The starting design was a nanobody that had no settled way of sitting on its target, an SH3 domain-containing protein from Actinomadura. The structures were all computed, and each statement about binding was a prediction drawn from a modelled interface, with nothing measured.

The target had this sequence: MRSTIRTGIALSISGLATGGLALLAPASEAQVTTAPTSVAVAQRPPVCRYTVEARHGLHVRQKPGGRILGVLPNGKIIFADCRATHGWVQLRGGVKQKFVGKYVAHRYLARY

The nanobody began as: QVQLVESGGGLVQAGGSLRLACIASGRTISGYRMAWFRQAPGKEREFVAAIGAFNDIAYYGESVKGRFTISRDNAKNTVYLQMNRLKPEDTAVYFCAASRRPGGSPGEPEDADFWGQGTQVTVSS

Predicted complex (target, then binder):
Amino acid sequence: MRSTIRTGIALSISGLATGGLALLAPASEAQVTTAPTSVAVAQRPPVCRYTVEARHGLHVRQKPGGRILGVLPNGKIIFADCRATHGWVQLRGGVKQKFVGKYVAHRYLARY
Amino acid sequence: QVQLVESGGGLVQAGGSLRLACIASGRTISGYRMAWFRQAPGKEREFVAAIGAFNDIAYYGESVKGRFTISRDNAKNTVYLQMNRLKPEDTAVYFCAASRRPGGSPGEPEDADFWGQGTQVTVSS
Repeated sequence: MRSTIRTGIALSISGLATGGLALLAPASEAQVTTAPTSVAVAQRPPVCRYTVEARHGLHVRQKPGGRILGVLPNGKIIFADCRATHGWVQLRGGVKQKFVGKYVAHRYLARY
Repeated sequence: QVQLVESGGGLVQAGGSLRLACIASGRTISGYRMAWFRQAPGKEREFVAAIGAFNDIAYYGESVKGRFTISRDNAKNTVYLQMNRLKPEDTAVYFCAASRRPGGSPGEPEDADFWGQGTQVTVSS
């Protein structure tokens, strides 16, 4: 039974492996414990899959009705909150990271 | 406003193919989400397929995915439903529908603003 334990690799590695290594898992743990969990005490809002249905694209805004940050093309598949607030939803996925948490008008999103 | 007339229904053996057409008049369909629904006797209307407004993104009901194909020809103001590998369970009246509003829920009949009269498809075993 040789080499078997070189598994360390799996651990580790890569960089990871260095002796007990990366079992500095604590670091990871610290990242997890704070923001999202606290916010989710009331449970995370459900996220839905949508296709953009806007002839000229759909504006991404800093706030509901606010400054335009960019445009999502017609036909793009995106993920956003299932429930709109006063006609707006926050983007959650399928978009550039800088648009996550930003707003689009819900009426131009086809849920499917 | 827009009138929808379906055609191409009929009797076909299981495993066969059929192509439905929905011809629109009164207005062009280029800005409408077009859809097919079907209704078997004693059952609720079921979503079959839709093709998006201003694009050709297609949506399919789970029971027909991989067997049916929706397409649009704006020059002929017509939407097609190609139905392959038909099963007895596909027997129904097939309705063409059009939605003027963007967004909503493509698989929901309530999102449709205009309906055709329907065409019967019967798949024999």

Residues were numbered sequentially along each chain, not by an antibody scheme. I'll mark target residues as the target's, and all others belong to the binder. Each round altered the best design so far, the incumbent.

Round one tried G103M in CDR3, at a glycine with no known partner. Predicted affinity diminished against the starting design, which stayed the incumbent. The variant could not be placed reliably either. Methionine added bulk and restricted the backbone, which may have hindered the loop.

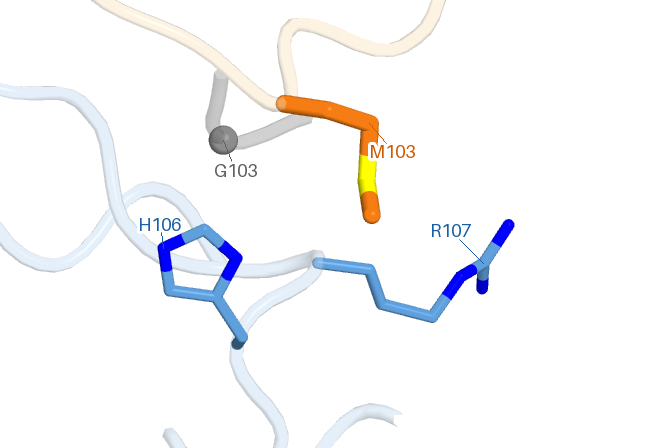
Binder change G103M is shown with target H106 and R107, with the old side chain in gray, the new in orange and target residues in blue. Each close-up shows one of several predicted models, with close polar atoms joined by dashes; the text counts only contacts that most of the models share.

Round two combined G104A and S105T, adding a methyl group to each of two CDR3 residues whose contacts were unresolved. The pair was predicted to weaken binding and was dropped. No dependable arrangement emerged, and neither change could be blamed individually.

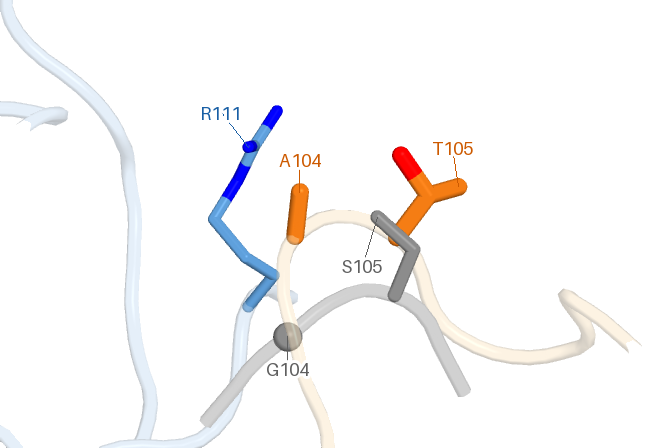
Binder changes G104A and S105T are shown with target R111.

Round three made Y59M in CDR2, replacing a tyrosine with no assigned partner. Against the incumbent, the prediction came out worse. The binder's position stayed uncertain, so I can only suggest that the flexible methionine lacked something the ring or its hydroxyl had supplied.

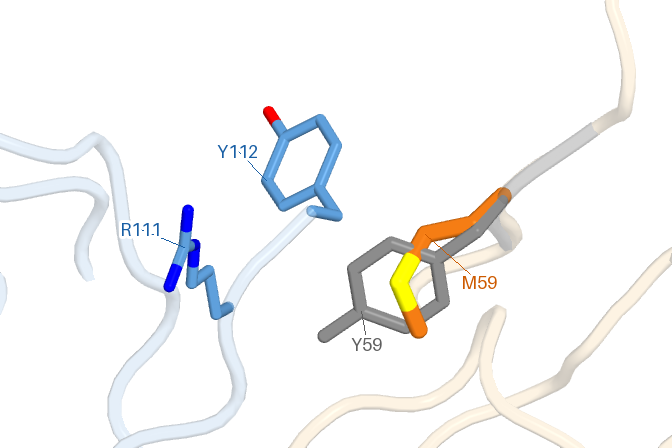
Binder change Y59M appears with target R111 and Y112.

Round four returned to the unplaced CDR3 glycine with G103Q. Predicted affinity fell below the incumbent's, again without a trustworthy pose. A greasy side chain and a polar one had now both lost here, suggesting that glycine's small size or flexibility mattered.

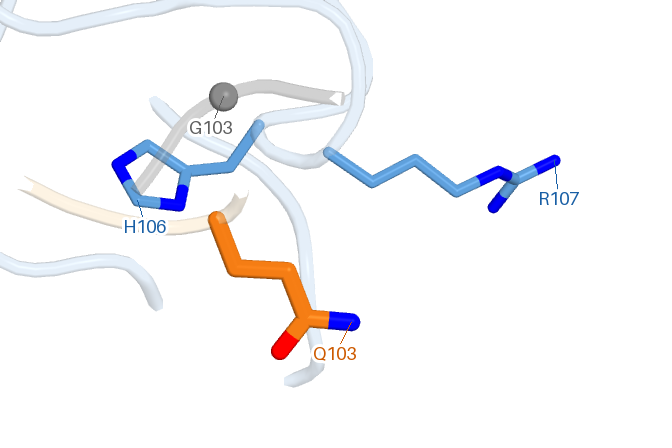
Binder change G103Q appears with target H106 and R107.

Round five paired G52R in CDR2 with P106E in CDR3, at positions without established contacts. Together they weakened predicted binding and were discarded. Each introduced a charge and altered backbone freedom, but no reliable structure showed which mattered.

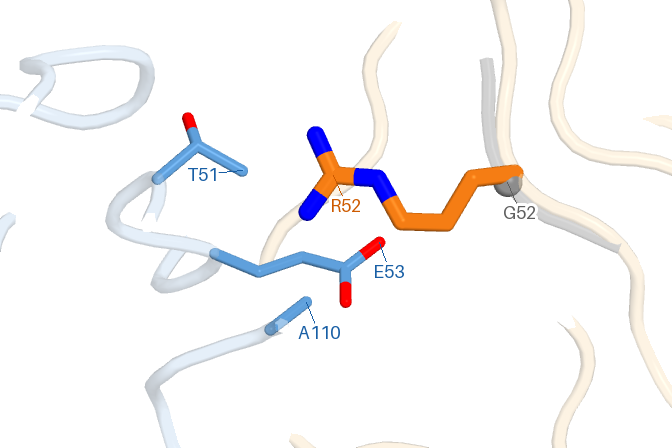
Binder change G52R is drawn with target T51, E53 and A110.

Round six brought R33I in CDR1 and A53P in CDR2, where the old residues' partners were likewise unknown. The computed comparison with the incumbent was unfavorable, and the pose remained unresolved. Either the lost positive charge or the stiffened backbone could have been responsible.

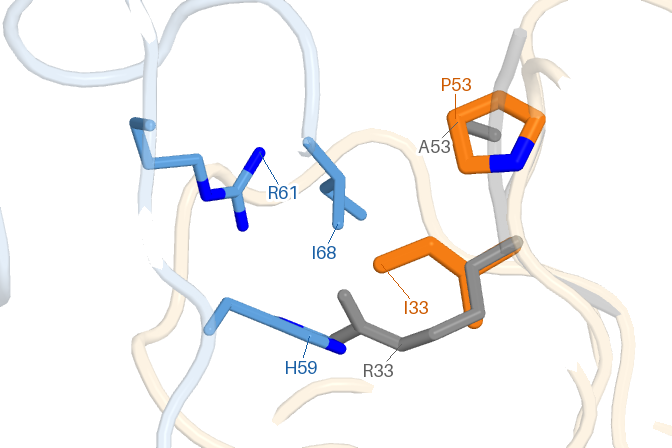
Binder changes R33I and A53P are drawn with target H59, R61 and I68.

Round seven tested P106A, removing the ring of a CDR3 proline that had no defined contact. Expected affinity declined, so the starting design stayed. The alanine variant found no clear placement, though proline's rigidity may have helped shape the loop.

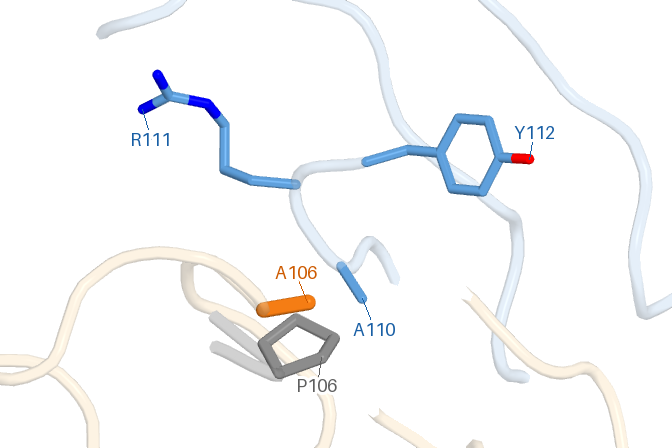
Binder change P106A is shown with target A110, R111 and Y112.

Round eight made N55G in CDR2, removing an asparagine side chain with no identifiable partner. The change was predicted to improve binding and was carried forward. The nanobody now took a definite position, with G55 just brushing target N74, a loop residue. So faint a contact seemed unlikely to explain the gain. More plausibly, glycine relieved crowding or allowed a turn that let the rest of CDR2 settle.

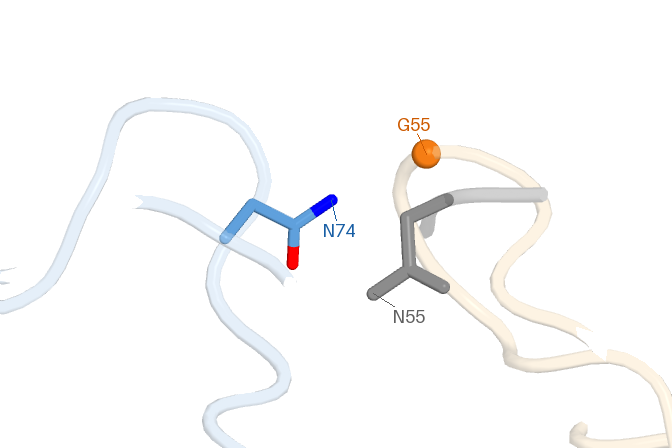
Binder change N55G is shown with target N74.

Round nine tried R33P in CDR1, where the arginine formed a salt bridge with target E53. Compared with the new incumbent, the prediction was far worse, and the defined pose disappeared. Proline could not replace the charge pairing and may also have distorted the backbone. The earlier loss involving R33I fitted a need for arginine, although that change had not come alone.

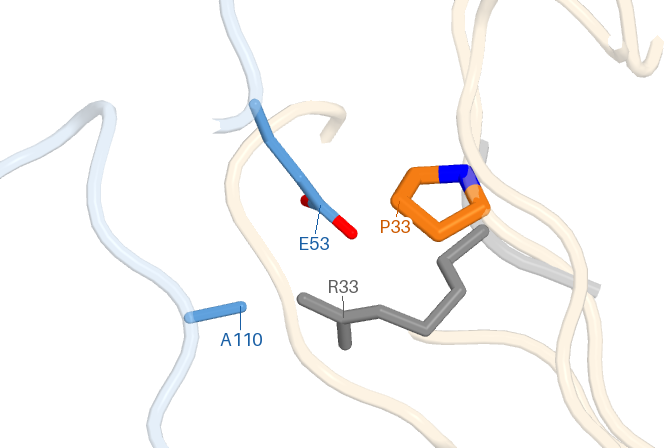
Binder change R33P appears with target E53 and A110.

Round ten made I57E in CDR2, where isoleucine rested against target N74 and G75. Predicted affinity dropped sharply from the incumbent's, and the variant had no reliable placement. A carboxylate was probably costly to shield from water in a spot that suited a hydrocarbon, and nearby target E53 may have repelled it.

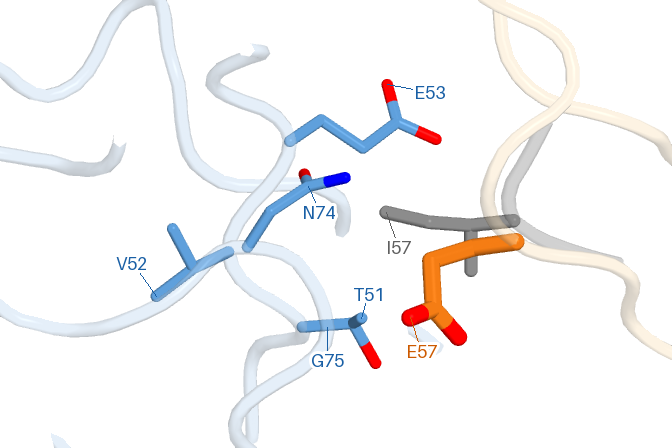
Binder change I57E appears with target T51, V52, E53, N74 and G75.

Round eleven introduced G107N in CDR3, at a glycine that only grazed target Y112. It improved modelled binding and joined N55G in the incumbent. The asparagine lay against that same tyrosine, the target's terminal residue. The likely benefit was that a side chain could cover aromatic surface that glycine had scarcely reached.

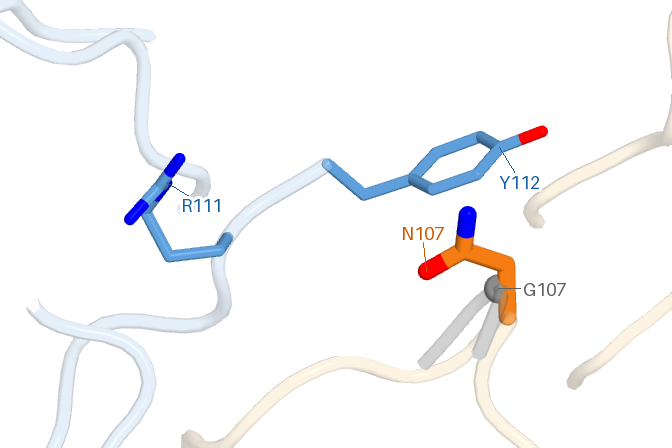
Binder change G107N is drawn with target R111 and Y112.

Round twelve tried P106D next door, where proline nestled against target A110 and Y112. The computed result was far worse than the incumbent's, and the binder lost its clear position. Aspartate put a charge against a largely nonpolar patch and freed the backbone. Since alanine had also lost here, as had glutamate in a pair, the proline ring itself probably mattered.

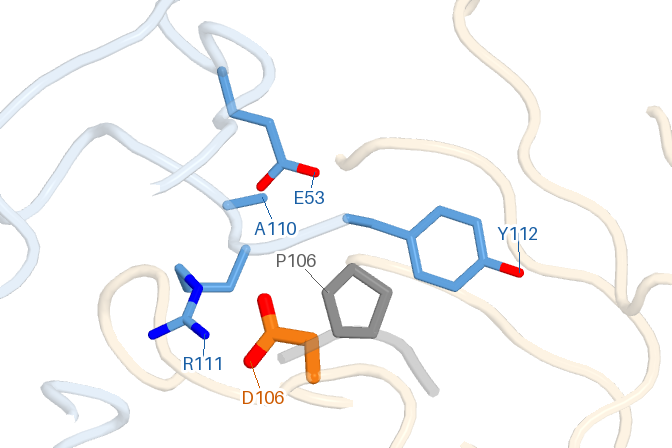
Binder change P106D is drawn with target E53, A110, R111 and Y112.

Round thirteen made G104I in CDR3, where glycine shared a backbone-to-backbone hydrogen bond with target R111. Predicted affinity stayed about the same, and the incumbent kept its place. Instead of that bond, isoleucine made glancing contacts with target L109, A110 and R111. Elsewhere, binder R33 gained hydrogen bonds to the backbone of target R107 and L109. Binder F54 exchanged its packing against target E53, A54 and R55 for a backbone bond to target R55. These gains and losses may have roughly cancelled.

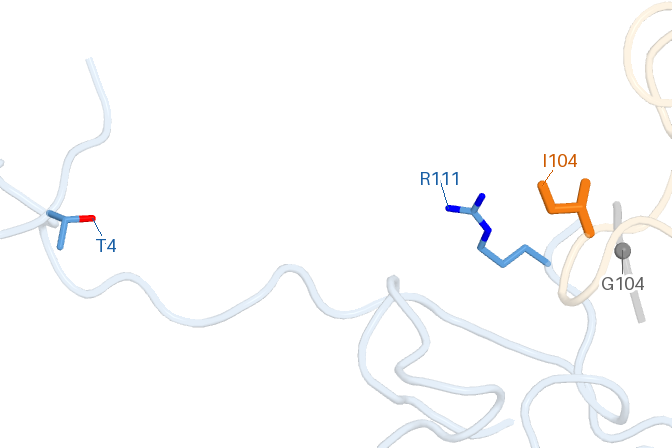
Binder change G104I is shown with target T4 and R111.

Round fourteen tested E108I, at a CDR3 glutamate with no lasting target contact. The change strengthened predicted binding and was kept. Isoleucine had no steady partner either, but the CDR2 contacts shifted. The backbone of binder A53 gained a hydrogen bond to target E53. Binder F54 gave up packing against target E53, A54 and R55, bonded backbone to backbone with target R55, and leaned on target Y108. The benefit was perhaps indirect, since contacts at the changed position did not explain it.

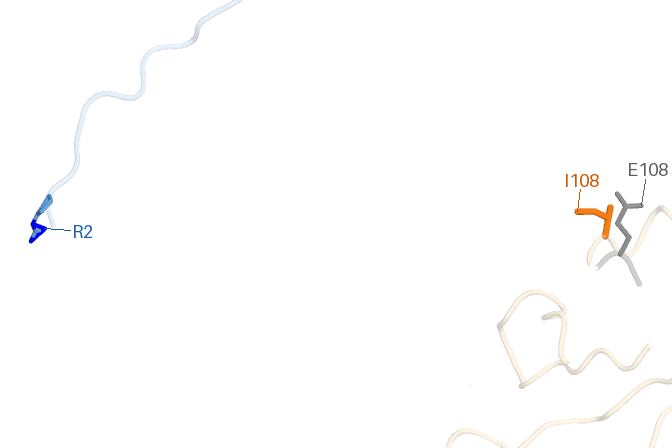
Binder change E108I is shown with target R2.

Round fifteen combined G55D and Y59D in CDR2. The glycine backbone had hydrogen-bonded to target N74, while the tyrosine lay against target T51, E53 and Y112 and hydrogen-bonded to that glutamate. Set against the incumbent, the pair fared far worse in the prediction, with no dependable pose. Lost glycine flexibility, lost aromatic packing and added negative charge near target E53 were all plausible causes that this round could not separate.

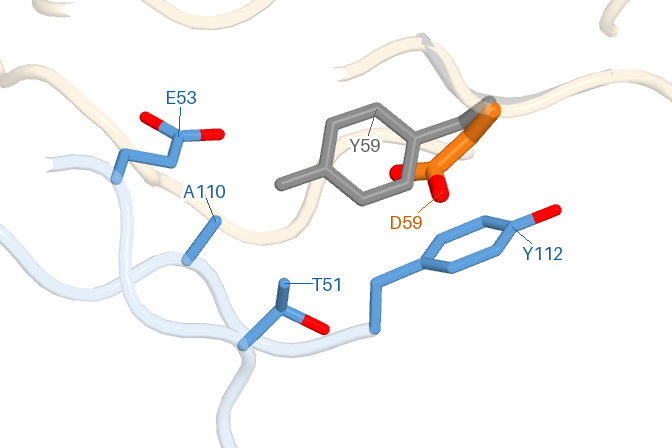
Binder change Y59D appears with target T51, E53, A110 and Y112.

Round sixteen made I57V, trimming the isoleucine that sat against target N74 and G75. Expected affinity was roughly retained, and the incumbent stood. Valine lightly touched target T51, V52, N74 and G75. Unlike glutamate, it preserved a branched, uncharged side chain, which probably explained the tolerance.

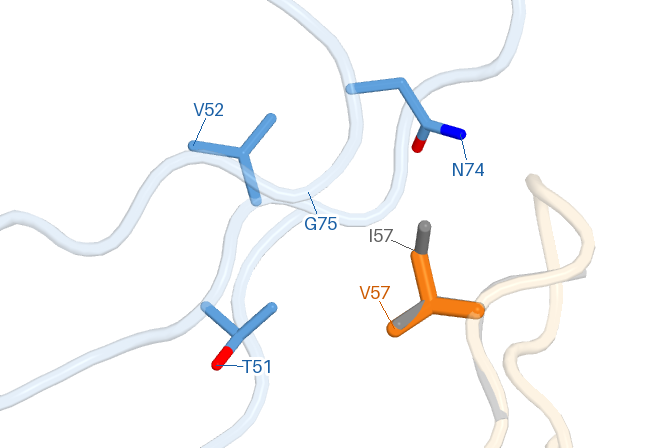
Binder change I57V appears with target T51, V52, N74 and G75.

Round seventeen paired A53R with I57V. The alanine backbone had bonded to target E53, and the isoleucine still met target N74 and G75. The pair was predicted to improve binding, and both changes entered the incumbent. Binder R53 kept the backbone bond, and V57 now pressed against target E53.

Because valine alone had made little difference, the gain pointed to arginine, at least in valine's company. The contacts did not make clear why, since the arginine formed no salt bridge and sat near the like charge of target R107. It may have adjusted how CDR2 lay around target E53.

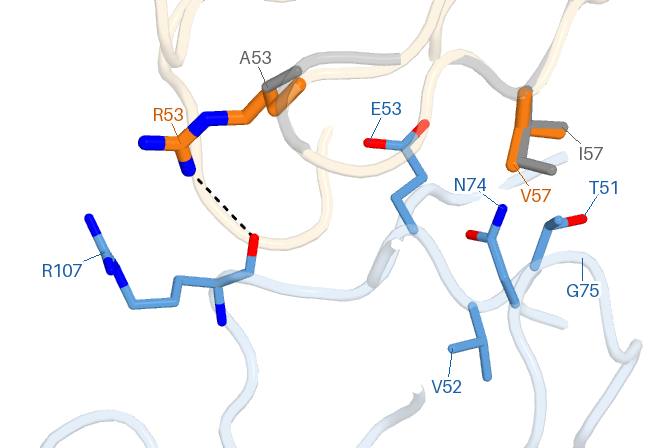
Binder changes A53R and I57V are drawn with target T51, V52, E53, N74, G75 and R107.

Round eighteen tried Y59W, where tyrosine rested on target T51 and Y112 and hydrogen-bonded to target E53. Relative to the incumbent, the prediction was far worse, and the change was dropped. Tryptophan made contact with target T51, A110 and Y112, but its hydrogen bond went to target T51 instead. Binder R33 gained packing against target A110, binder F54 moved from target R107 and Y108 to target A54 and R55, and binder D56 lost its salt bridge with target R55. The larger ring, lacking tyrosine's hydroxyl, apparently disturbed the fit along CDR2.

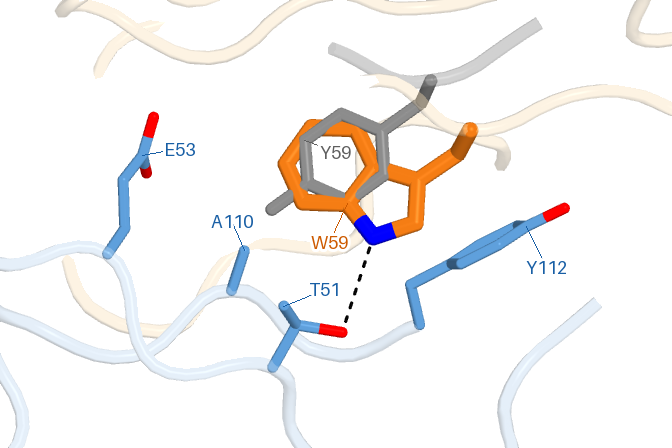
Binder change Y59W is drawn with target T51, E53, A110 and Y112.

The best design overall came from round seventeen and carried A53R, N55G, I57V, G107N and E108I. Its predicted binding was far better than the starting design's, and its interface was modelled with confidence.

Its sequence was: QVQLVESGGGLVQAGGSLRLACIASGRTISGYRMAWFRQAPGKEREFVAAIGRFGDVAYYGESVKGRFTISRDNAKNTVYLQMNRLKPEDTAVYFCAASRRPGGSPNIPEDADFWGQGTQVTVSS

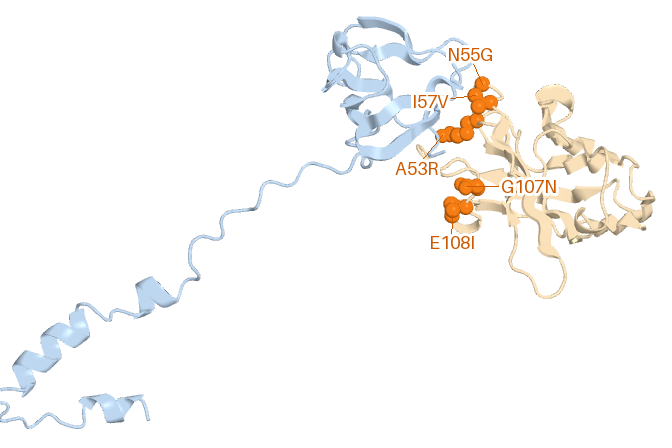
The whole final complex is shown with the target in pale blue, the binder in pale orange and the side chains that differ from the start as orange spheres.

So what did this target want? The predictions favored a binder that surrounded target E53 with suitable partners: R33 for a salt bridge, Y59 for a hydrogen bond, and the backbone at binder position 53, where arginine did best alongside V57. Along CDR2 they favored glycine at 55, beside target N74, and a branched hydrocarbon at 57. Binder F54 lay against target R107 and Y108, and binder D56 paired with target R55, though neither binder residue was ever varied.

At the target's tail, the predictions favored P106 and N107, which gathered around target Y112 with binder Y59, framework F47 and the backbone of framework Y60. Binder P102 met target H106 and R107, while G103 bonded backbone to backbone with target H106 and L109, and binder G104 did so with target R111. Glycine was preferred at binder position 103, whereas 104 tolerated isoleucine, and at 108 isoleucine beat glutamate without any steady contact.

What the predictions disfavored in the binder was acid at 57 or 106, a long side chain at 103, and the loss of R33, P106 or Y59. Even another aromatic ring was predicted to be a poor substitute for that tyrosine.